Nanobody mutations against an archaeal universal stress protein

Target, a universal stress protein from Archaea: MKILLGVGGSDHSRRALEETADRVRETGDELTVAIFRSEAVEAPLTDIEADVDEVLETHDVTAEVTRVSGHPGGELVTLADQEGYDRLVIGGGTRSPLGKIQLGSVAEFVVLNAETPVTLIR

Starting nanobody, numbered sequentially rather than by an antibody scheme: EVQLVESGGGLVQPGGSLRLSCTASGMIYRILAMGWYRQAPGNQRELAATIDGDGITNYADSVKGRFTISRDKNTVYLQMNSLKPEDTAVYYCHLLTEDERRYLDVYWGQGTQVTVSS

Computed backbone of the complex, before any changes:
């Protein structure tokens, strides 16, 4: 599979990165990590990128790392749908009573707009 | 690989009825919710109706009393009565699953056109 992972620097993003790295190492899937700036997280992109590089190295995974700008949800959807990804992964998704998911703004946009299947790592 | 197969759309006069169905197939560990969202031209995709694994339903205010969602195993149905021109949209089957690692997966159908016009 060809997997796109969105990372915005939150604790949920780090968990999603670690879980996805482990999966990719086991399956041999192709991974691209797209780093974005979230309004909820003020860490600079360089810090987020360094954390991504550290996790990838620790898990012995090679992945393309890219930065997205502008509207992060929109850019992630465009990449996933137009660049031939099989799955878009993002952290988040606390609680799902009655089919409702409590999501941050980027994850919510992605879920509602992506044609590519979306995995939420909680 | 999970797949959603939708059917039941079409052209109908105001006041008419349609029944949509959607069947989920493939390796599915647990279904958390199934349902329908709709998107009219120029608008965002919006909730129409959902039903969870316990049979609890949720409806948009705009369709309450006119639409009824039900589920039989991996198939969800939307009975749409008293249809109005403002119900015209592409209706997308929605599937929310949980896998054994507790990851949530969101799937969409290809969409089926519903047109309410005289």
């Amino acid at each position: 599979m060809k997997i796109l992972l969105g990372v915005g620097g939150s604790d949920h993003s780090r968990r999603a990165l670690e879980e996805t790295a482990d999966r990719v190492r086991e399956t041999g899937d192709e991974l691209t990590v797209a780093i974005f700036r979230s309004e909820a997280v003020e860490a600079p992109l360089t810090d987020i990128e360094a954390d991504v590089d550290e996790v990838l190295e620790t898990h012995d995974v090679t992945a393309e790392v890219t930065r997205v700008s502008g509207h992060p949800g929109g850019e992630l959807v465009t990449l996933a749908d137009q660049e031939g990804y099989d799955r878009l992964v993002i952290g988040g998704g606390t609680r799902s009573p009655l089919g409702k998911i409590q999501l941050g703004s980027v994850a919510e946009f992605v879920v509602l707009n992506a044609e590519t299947p979306v995995t939420l790592i909680r | 690989e999970v797949q959603l197969v939708e059917s039941g759309g079409g052209l109908v006069q105001p006041g008419g009825s349609l029944r949509l169905s959607c069947t989920a197939s493939g390796m599915i560990y647990r279904i958390l919710a199934m349902g329908w969202y709709r998107q009219a031209p120029g608008n965002q995709r919006e909730l129409a109706a959902t039903i969870d694994g316990d049979g609890i339903t949720n409806y948009a205010d705009s369709v309450k009393g006119r639409f009824t969602i039900s589920r039989d195993k991996n198939t969800v149905y939307l009975q749409m009565n008293s249809l109005k021109p403002e119900d015209t949209a592409v209706y997308y089957c929605h599937l929310l699953t949980e896998d054994e690692r507790r990851y949530l997966d969101v799937y969409w159908g290809q969409g089926t056109q519903v047109t309410v016009s005289s």

All structures and binding effects here are computed, not measured, so read them as predictions.

1. Q: In the starting binder, the first parent, Glu98 in the CDR3 loop forms a salt bridge with target Arg122, and Tyr107 rests on target Pro117. What follows from mutating Glu98 to Tyr and Tyr107 to Glu? A: Predicted binding is greatly reduced, and the parent stays. The model finds no reliable placement for this design. Losing the charge pair, the ring contact or both could be responsible.

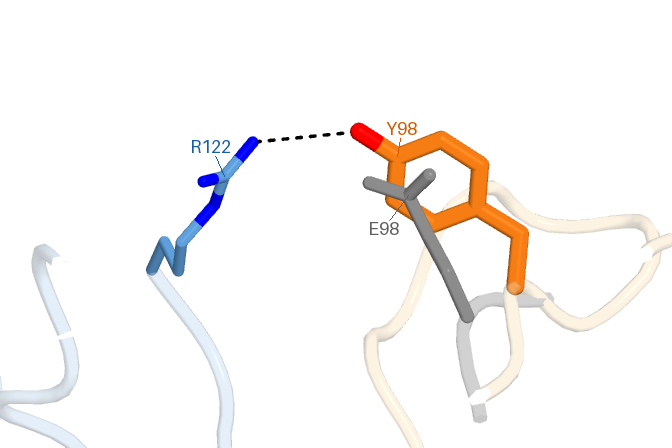
Binder Glu98 to Tyr near target Arg122, with the old side chain gray, the new one orange and target residues blue. In every panel, a dashed line is a polar contact in that particular model; the text goes by what most predictions agree on, which may be fewer bonds.

2. Q: Binder Asp105, in CDR3, makes a salt bridge with target Arg87 and a hydrogen bond to target Thr119. How does Asp105 to Trp fare? A: The design is far less likely to bind, by the model, and is dropped. Its docking is uncertain, but a bulky ring probably suits these polar partners poorly.

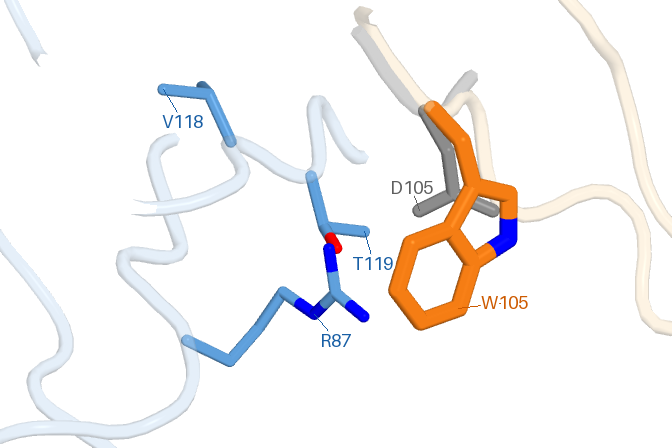
Binder Asp105 to Trp, with target Arg87, Val118 and Thr119.

3. Q: The binder's CDR3 residue Tyr103 hydrogen-bonds to target Glu19 and lies against Glu19, Thr119 and Ile121, while binder Tyr107 touches target Pro117. What do Tyr103 to Phe and Tyr107 to Arg do together? A: The modelled interaction gets weaker, so neither is kept. Phe103 still touches target Glu19 and Ile121 but loses the hydrogen bond and the Thr119 contact. Arg107 stays on target Pro117 while bringing a positive charge close to target Arg87. Either mutation could outweigh a new salt bridge from binder Glu1 to that same arginine.

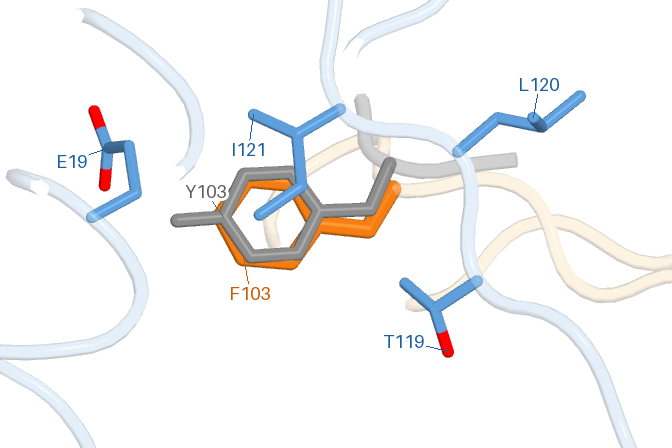
Binder Tyr103 to Phe, with target Glu19, Thr119, Leu120 and Ile121.

4. Q: In CDR3, binder Leu96 contacts target Ile101, and binder Leu104 touches target Leu120 and Arg122, pairing its backbone with that of Leu120. What is the effect of Leu96 to Asn plus Leu104 to Phe? A: Predicted binding is sharply reduced, and the parent stands. No dependable complex emerges. Added polarity beside a hydrophobic residue and crowding by a larger ring are both possible causes.

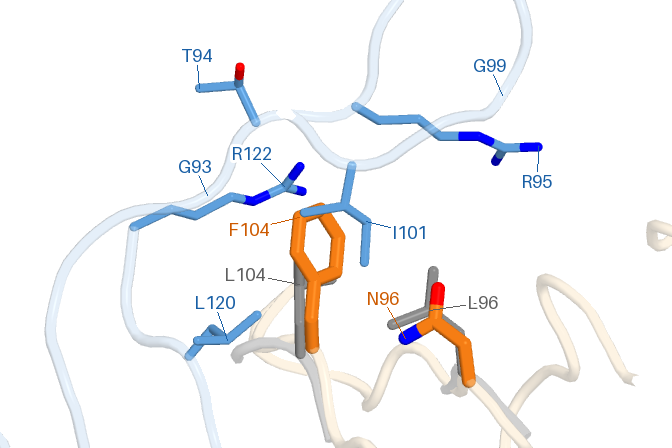
Binder Leu96 to Asn and Leu104 to Phe, with target residues including Ile101, Leu120 and Arg122.

5. Q: Binder Tyr103 offers a hydrogen bond to target Glu19 and packing against target Glu19, Thr119 and Ile121. What happens with Tyr103 to Gln? A: Predicted binding is essentially unchanged, and the parent keeps Tyr. Gln103 lets go of target Glu19 but still lies against Thr119 and Ile121, suggesting that neither the ring nor its hydrogen bond is essential.

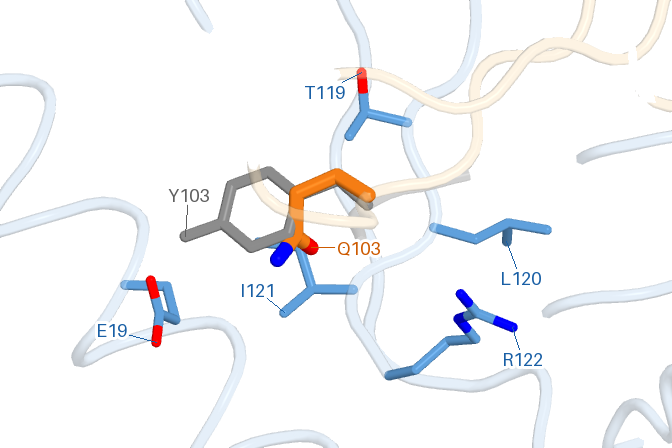
Binder Tyr103 to Gln, with target residues including Glu19, Thr119 and Ile121.

6. Q: Binder Asp52, in CDR2, only grazes target Leu98. What does Asp52 to Tyr do? A: By the model, this design is less likely to bind, and it is set aside. Tyr52 reaches target Lys100, but binder Arg102 loses its backbone hydrogen bond to target Arg122, binder Tyr107 leaves target Pro117, and binder Arg101 comes near the similarly charged target Arg23. The added contact may come at the price of unsettling CDR3.

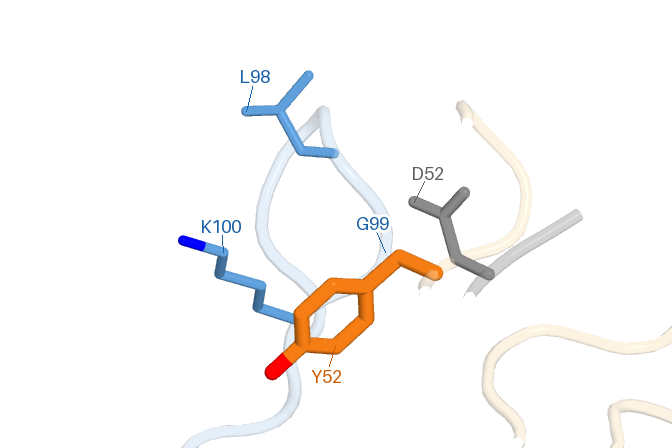
Binder Asp52 to Tyr, with target Leu98, Gly99 and Lys100.

7. Q: Binder Ala33, in CDR1, has no consistent contact with the target. How does the design respond to Ala33 to His? A: The modelled interaction gets much weaker, and Ala stays. With no trustworthy bound arrangement, contacts cannot explain the result. A larger side chain here may disturb the neighbouring binder loops.

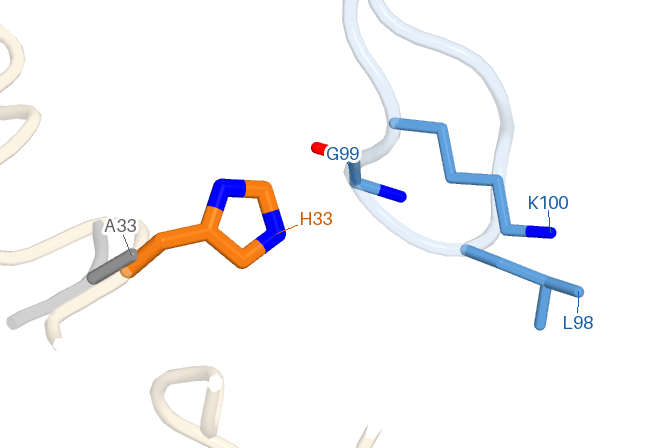
Binder Ala33 to His, with target Leu98, Gly99 and Lys100.

8. Q: Binder Asn58, in CDR2, brushes target Lys100. Binder Val106, in CDR3, touches target Val111 and pairs backbone to backbone with target Val118. What comes of Asn58 to Asp with Val106 to Tyr? A: Predicted binding is improved, and this design becomes the parent. Asp58 makes no lasting target contact, and Tyr106 keeps the valine's partners. Elsewhere, binder Arg101 settles against target Arg23 despite their like charges, and binder Arg102 loses its backbone bond to target Arg122. The larger ring may cover the hydrophobic surface more fully, but neither mutation is tested alone.

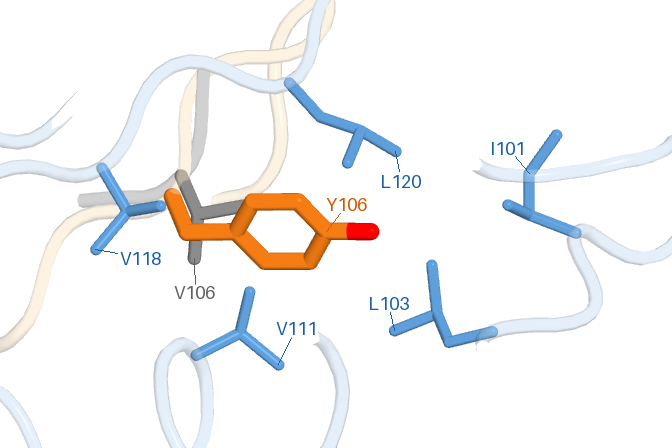
Binder Val106 to Tyr, with target residues including Val111, Val118 and Leu120.

9. Q: In the parent's CDR3, Arg101 lies against target Arg23, putting positive charges side by side. What is the result of Arg101 to Trp? A: The modelled interaction stays about as strong, and the mutation is not carried forward. Trp101 keeps the contact with target Arg23 without the like charge, so relieving that repulsion apparently does not guarantee a gain.

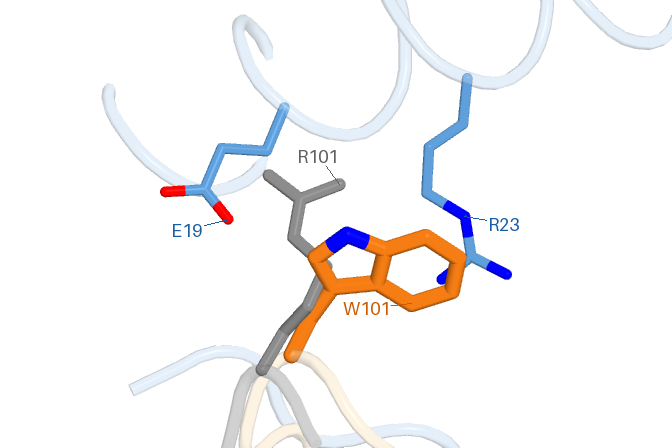
Binder Arg101 to Trp, with target Glu19 and Arg23.

10. Q: In this parent, binder Tyr107 hydrogen-bonds to target Arg87 as well as resting on target Pro117. How does Tyr107 to His compare? A: Predicted binding is reduced, so Tyr remains. His107 loses the hydrogen bond and only skims the proline. Its smaller ring probably lacks the reach to serve both partners.

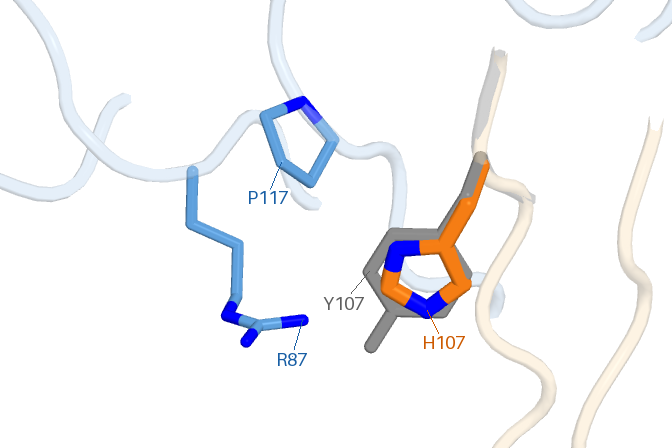
Binder Tyr107 to His, with target Arg87 and Pro117.

11. Q: Starting from the same contacts with target Arg87 and Pro117, what does binder Tyr107 to Gly do? A: The model makes this design far less likely to bind, and it is discarded. Gly107 has no stable target contact, and a restored backbone bond from binder Arg102 to target Arg122 does not compensate. Removing the side chain likely costs more than shrinking it, and glycine may also loosen the loop.

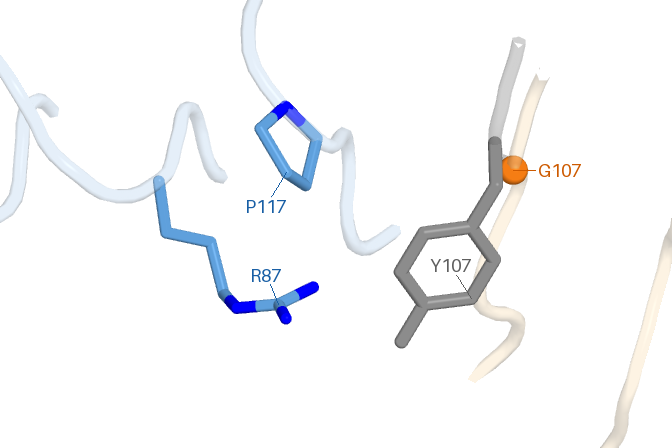
Binder Tyr107 to Gly, with target Arg87 and Pro117.

12. Q: Binder Asp105 still has its salt bridge with target Arg87 and its hydrogen bond to target Thr119. What follows from Asp105 to Asn? A: The modelled interaction gets stronger, and Asn105 joins Asp58 and Tyr106 in the parent. The amide hydrogen-bonds to both target residues, so a negative charge seems unnecessary. Given the earlier Trp result, compact size and hydrogen bonding probably matter more, though the contacts do not show why Asn surpasses Asp.

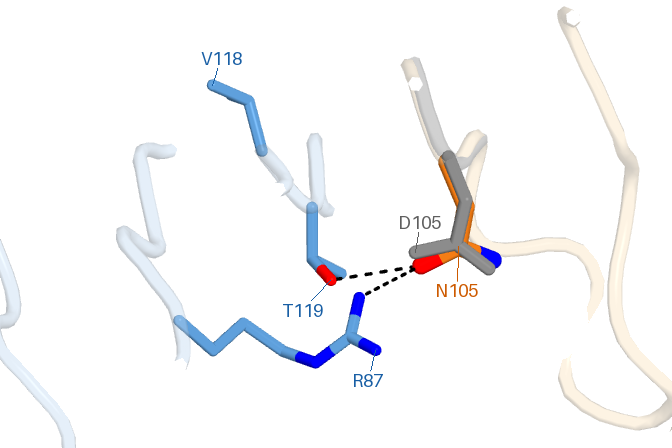
Binder Asp105 to Asn, with target Arg87, Val118 and Thr119.

13. Q: Binder Tyr106 sits against target Val111 and shares a backbone hydrogen bond with target Val118. What happens when Tyr106 to Phe removes its hydroxyl? A: Predicted binding is about the same, and Tyr is retained. Phe106 keeps the backbone bond and touches target Val111, Val118 and Leu120. The hydroxyl appears dispensable on this hydrophobic patch.

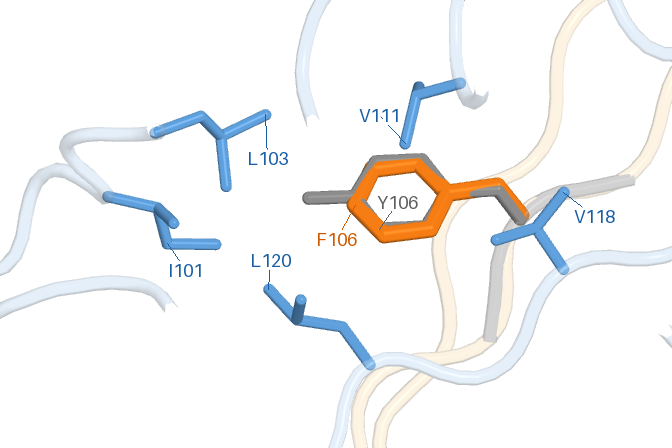
Binder Tyr106 to Phe, with target residues including Val111, Val118 and Leu120.

14. Q: Binder Leu104 contacts target Ile101, Leu120 and Arg122, and binder Tyr106 contacts target Val111; both also bond to the target's backbone. How does Leu104 to Thr with Tyr106 to Phe fare? A: The modelled interaction gets weaker, leaving the parent in place. Thr104 keeps its backbone bond and touches target Ile101, but no longer packs against Leu120 or Arg122. Phe106 behaves as before, and binder Arg101 gains a salt bridge with target Glu26. Since Phe106 alone is neutral, the shorter, more polar Thr is the likely cause.

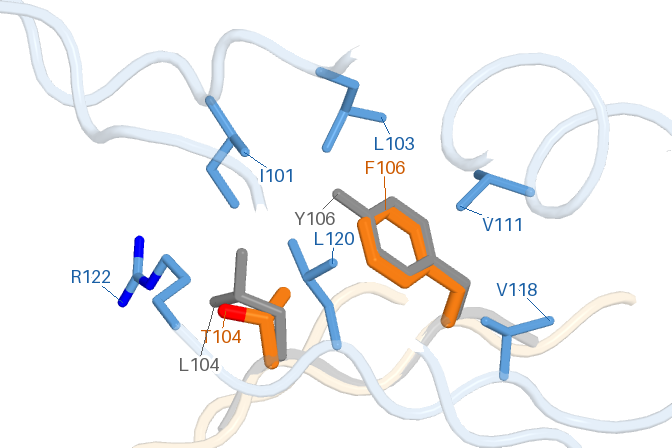
Binder Leu104 to Thr and Tyr106 to Phe, with target residues including Ile101, Val111, Leu120 and Arg122.

15. Q: With its ring on target Val111 and its backbone paired with target Val118, how does binder position 106 respond to Tyr106 to Met? A: Predicted binding is greatly reduced, and Met is rejected. Met106 keeps the backbone bond and touches target Val111 and Leu120, and binder Arg101 pairs with target Glu26. However, binder Trp108, in the framework, loses its contact with target Leu112. A rigid ring, whether Tyr or Phe, may support the surrounding packing better than a flexible chain.

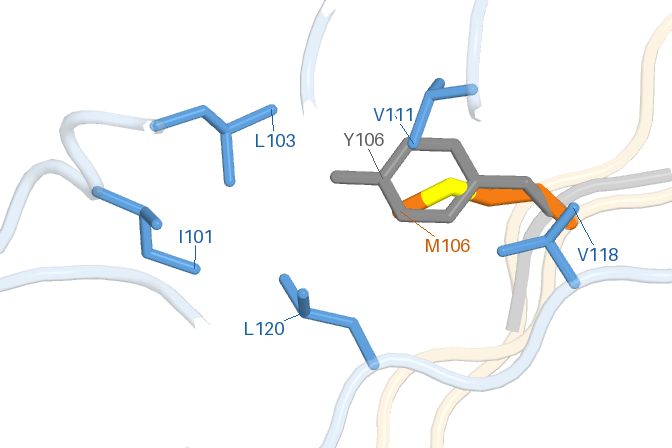
Binder Tyr106 to Met, with target residues including Val111, Val118 and Leu120.

16. Q: Binder Tyr103 lies across target Glu19, Thr119 and Ile121 and hydrogen-bonds to the glutamate. What does Tyr103 to Trp change? A: By the model, the design is about as likely to bind as the parent, which stays. Trp103 preserves these contacts and adds target Arg23. Binder Arg101 also pairs with target Glu26, and binder Tyr106 reaches target Leu120. As Gln is also neutral here, this position seems tolerant, with little to gain from extra contacts.

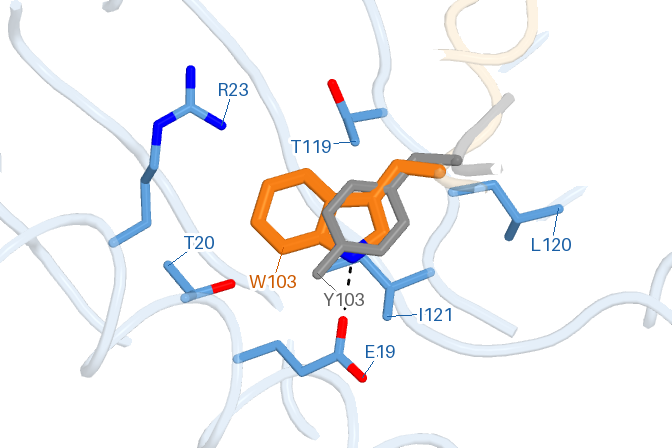
Binder Tyr103 to Trp, with target residues including Glu19, Arg23, Thr119 and Ile121.

17. Q: Binder Tyr103 hydrogen-bonds to target Glu19, while binder Leu104 nestles among target Ile101, Leu120 and Arg122. What results from Tyr103 to Phe plus Leu104 to Arg? A: The modelled interaction gets far weaker, and neither mutation is kept. Phe103 retains its packing but loses the hydrogen bond. Arg104 keeps the backbone bond and the contact with target Ile101, gives up the other packing, and sets a positive charge beside target Arg122. The tolerance of position 103 makes Arg104 a plausible cause, but this design cannot separate the two.

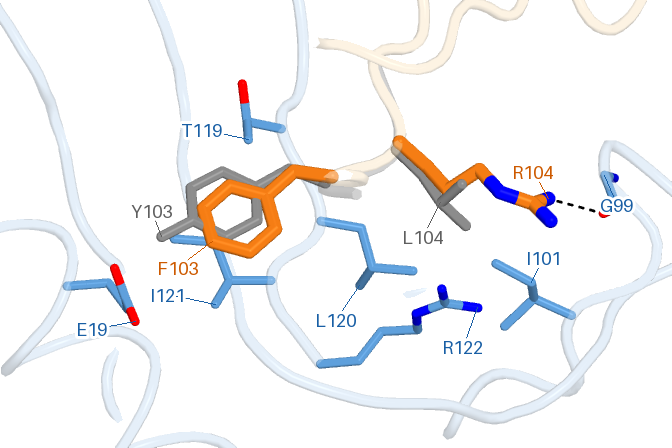
Binder Tyr103 to Phe and Leu104 to Arg, with target residues including Glu19, Ile101, Leu120 and Arg122.

18. Q: Binder Arg101 rests against the similarly charged target Arg23. What is the effect of Arg101 to Tyr? A: Predicted binding is improved, and the mutation is kept. Tyr101 lies against target Arg23 without charge repulsion, and aromatic rings often pair well with arginine. Yet Trp makes the same contact in an earlier parent with no gain. Tyrosine's size, its hydroxyl or the changed parent may matter; the contacts do not settle which.

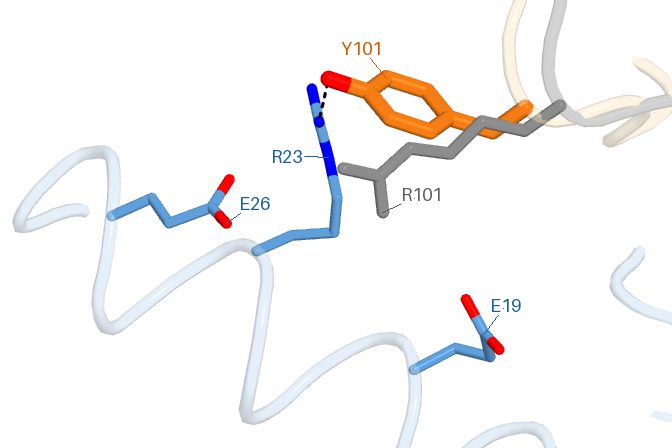
Binder Arg101 to Tyr, with target Glu19, Arg23 and Glu26.

Design 18 is the best overall, with a confidently modelled interface and predicted binding greatly improved over the start. It carries Asn58 to Asp, Arg101 to Tyr, Asp105 to Asn and Val106 to Tyr.

Final sequence: EVQLVESGGGLVQPGGSLRLSCTASGMIYRILAMGWYRQAPGNQRELAATIDGDGITDYADSVKGRFTISRDKNTVYLQMNSLKPEDTAVYYCHLLTEDEYRYLNYYWGQGTQVTVSS

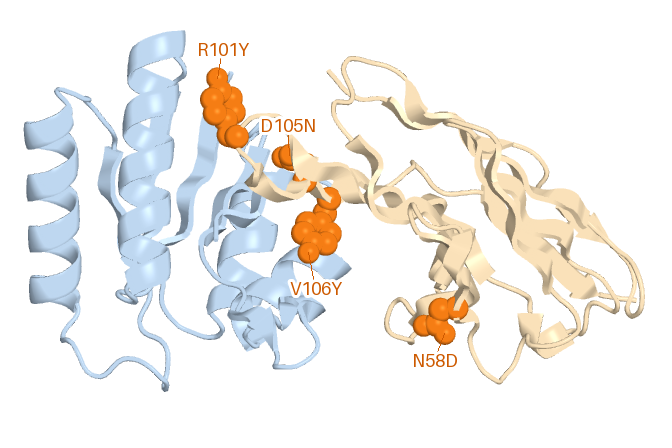
The whole final complex, with the target pale blue, the binder pale orange and side chains that differ from the start as orange spheres.

The predictions favor a binder whose CDR3 runs along the target strand from Val118 to Ile121, with binder positions 104 and 106 making backbone hydrogen bonds to target Leu120 and Val118. Those bonds survive in several poorer designs, so side chains matter too. Leu suits binder position 104, against target Ile101, Leu120 and Arg122, and Tyr or Phe suits position 106, against target Val111. Nearby, binder framework residues Tyr37 and Trp108 cover target Leu112, and Trp108 hydrogen-bonds to the backbone of target Val111, although neither is tested by mutation.

Around this core, the model prefers a compact hydrogen-bonding residue at binder position 105, with Asn ahead of Asp, facing target Arg87 and Thr119. It favors Tyr at 107, spanning target Arg87 and Pro117, and Tyr at 101, against target Arg23. Binder position 103 is more permissive, accepting Tyr, Trp or Gln over target Thr119 and Ile121.

On the binder, the predictions argue against Trp at 105, Met at 106, His or Gly at 107, and probably Thr or Arg at 104. Designs that introduce arginine beside target Arg87 or Arg122 also fare poorly, though each carries a second mutation. Finally, His at 33 and Tyr at 52 both reduce predicted binding, so a position with little target contact is not necessarily free to take a larger side chain.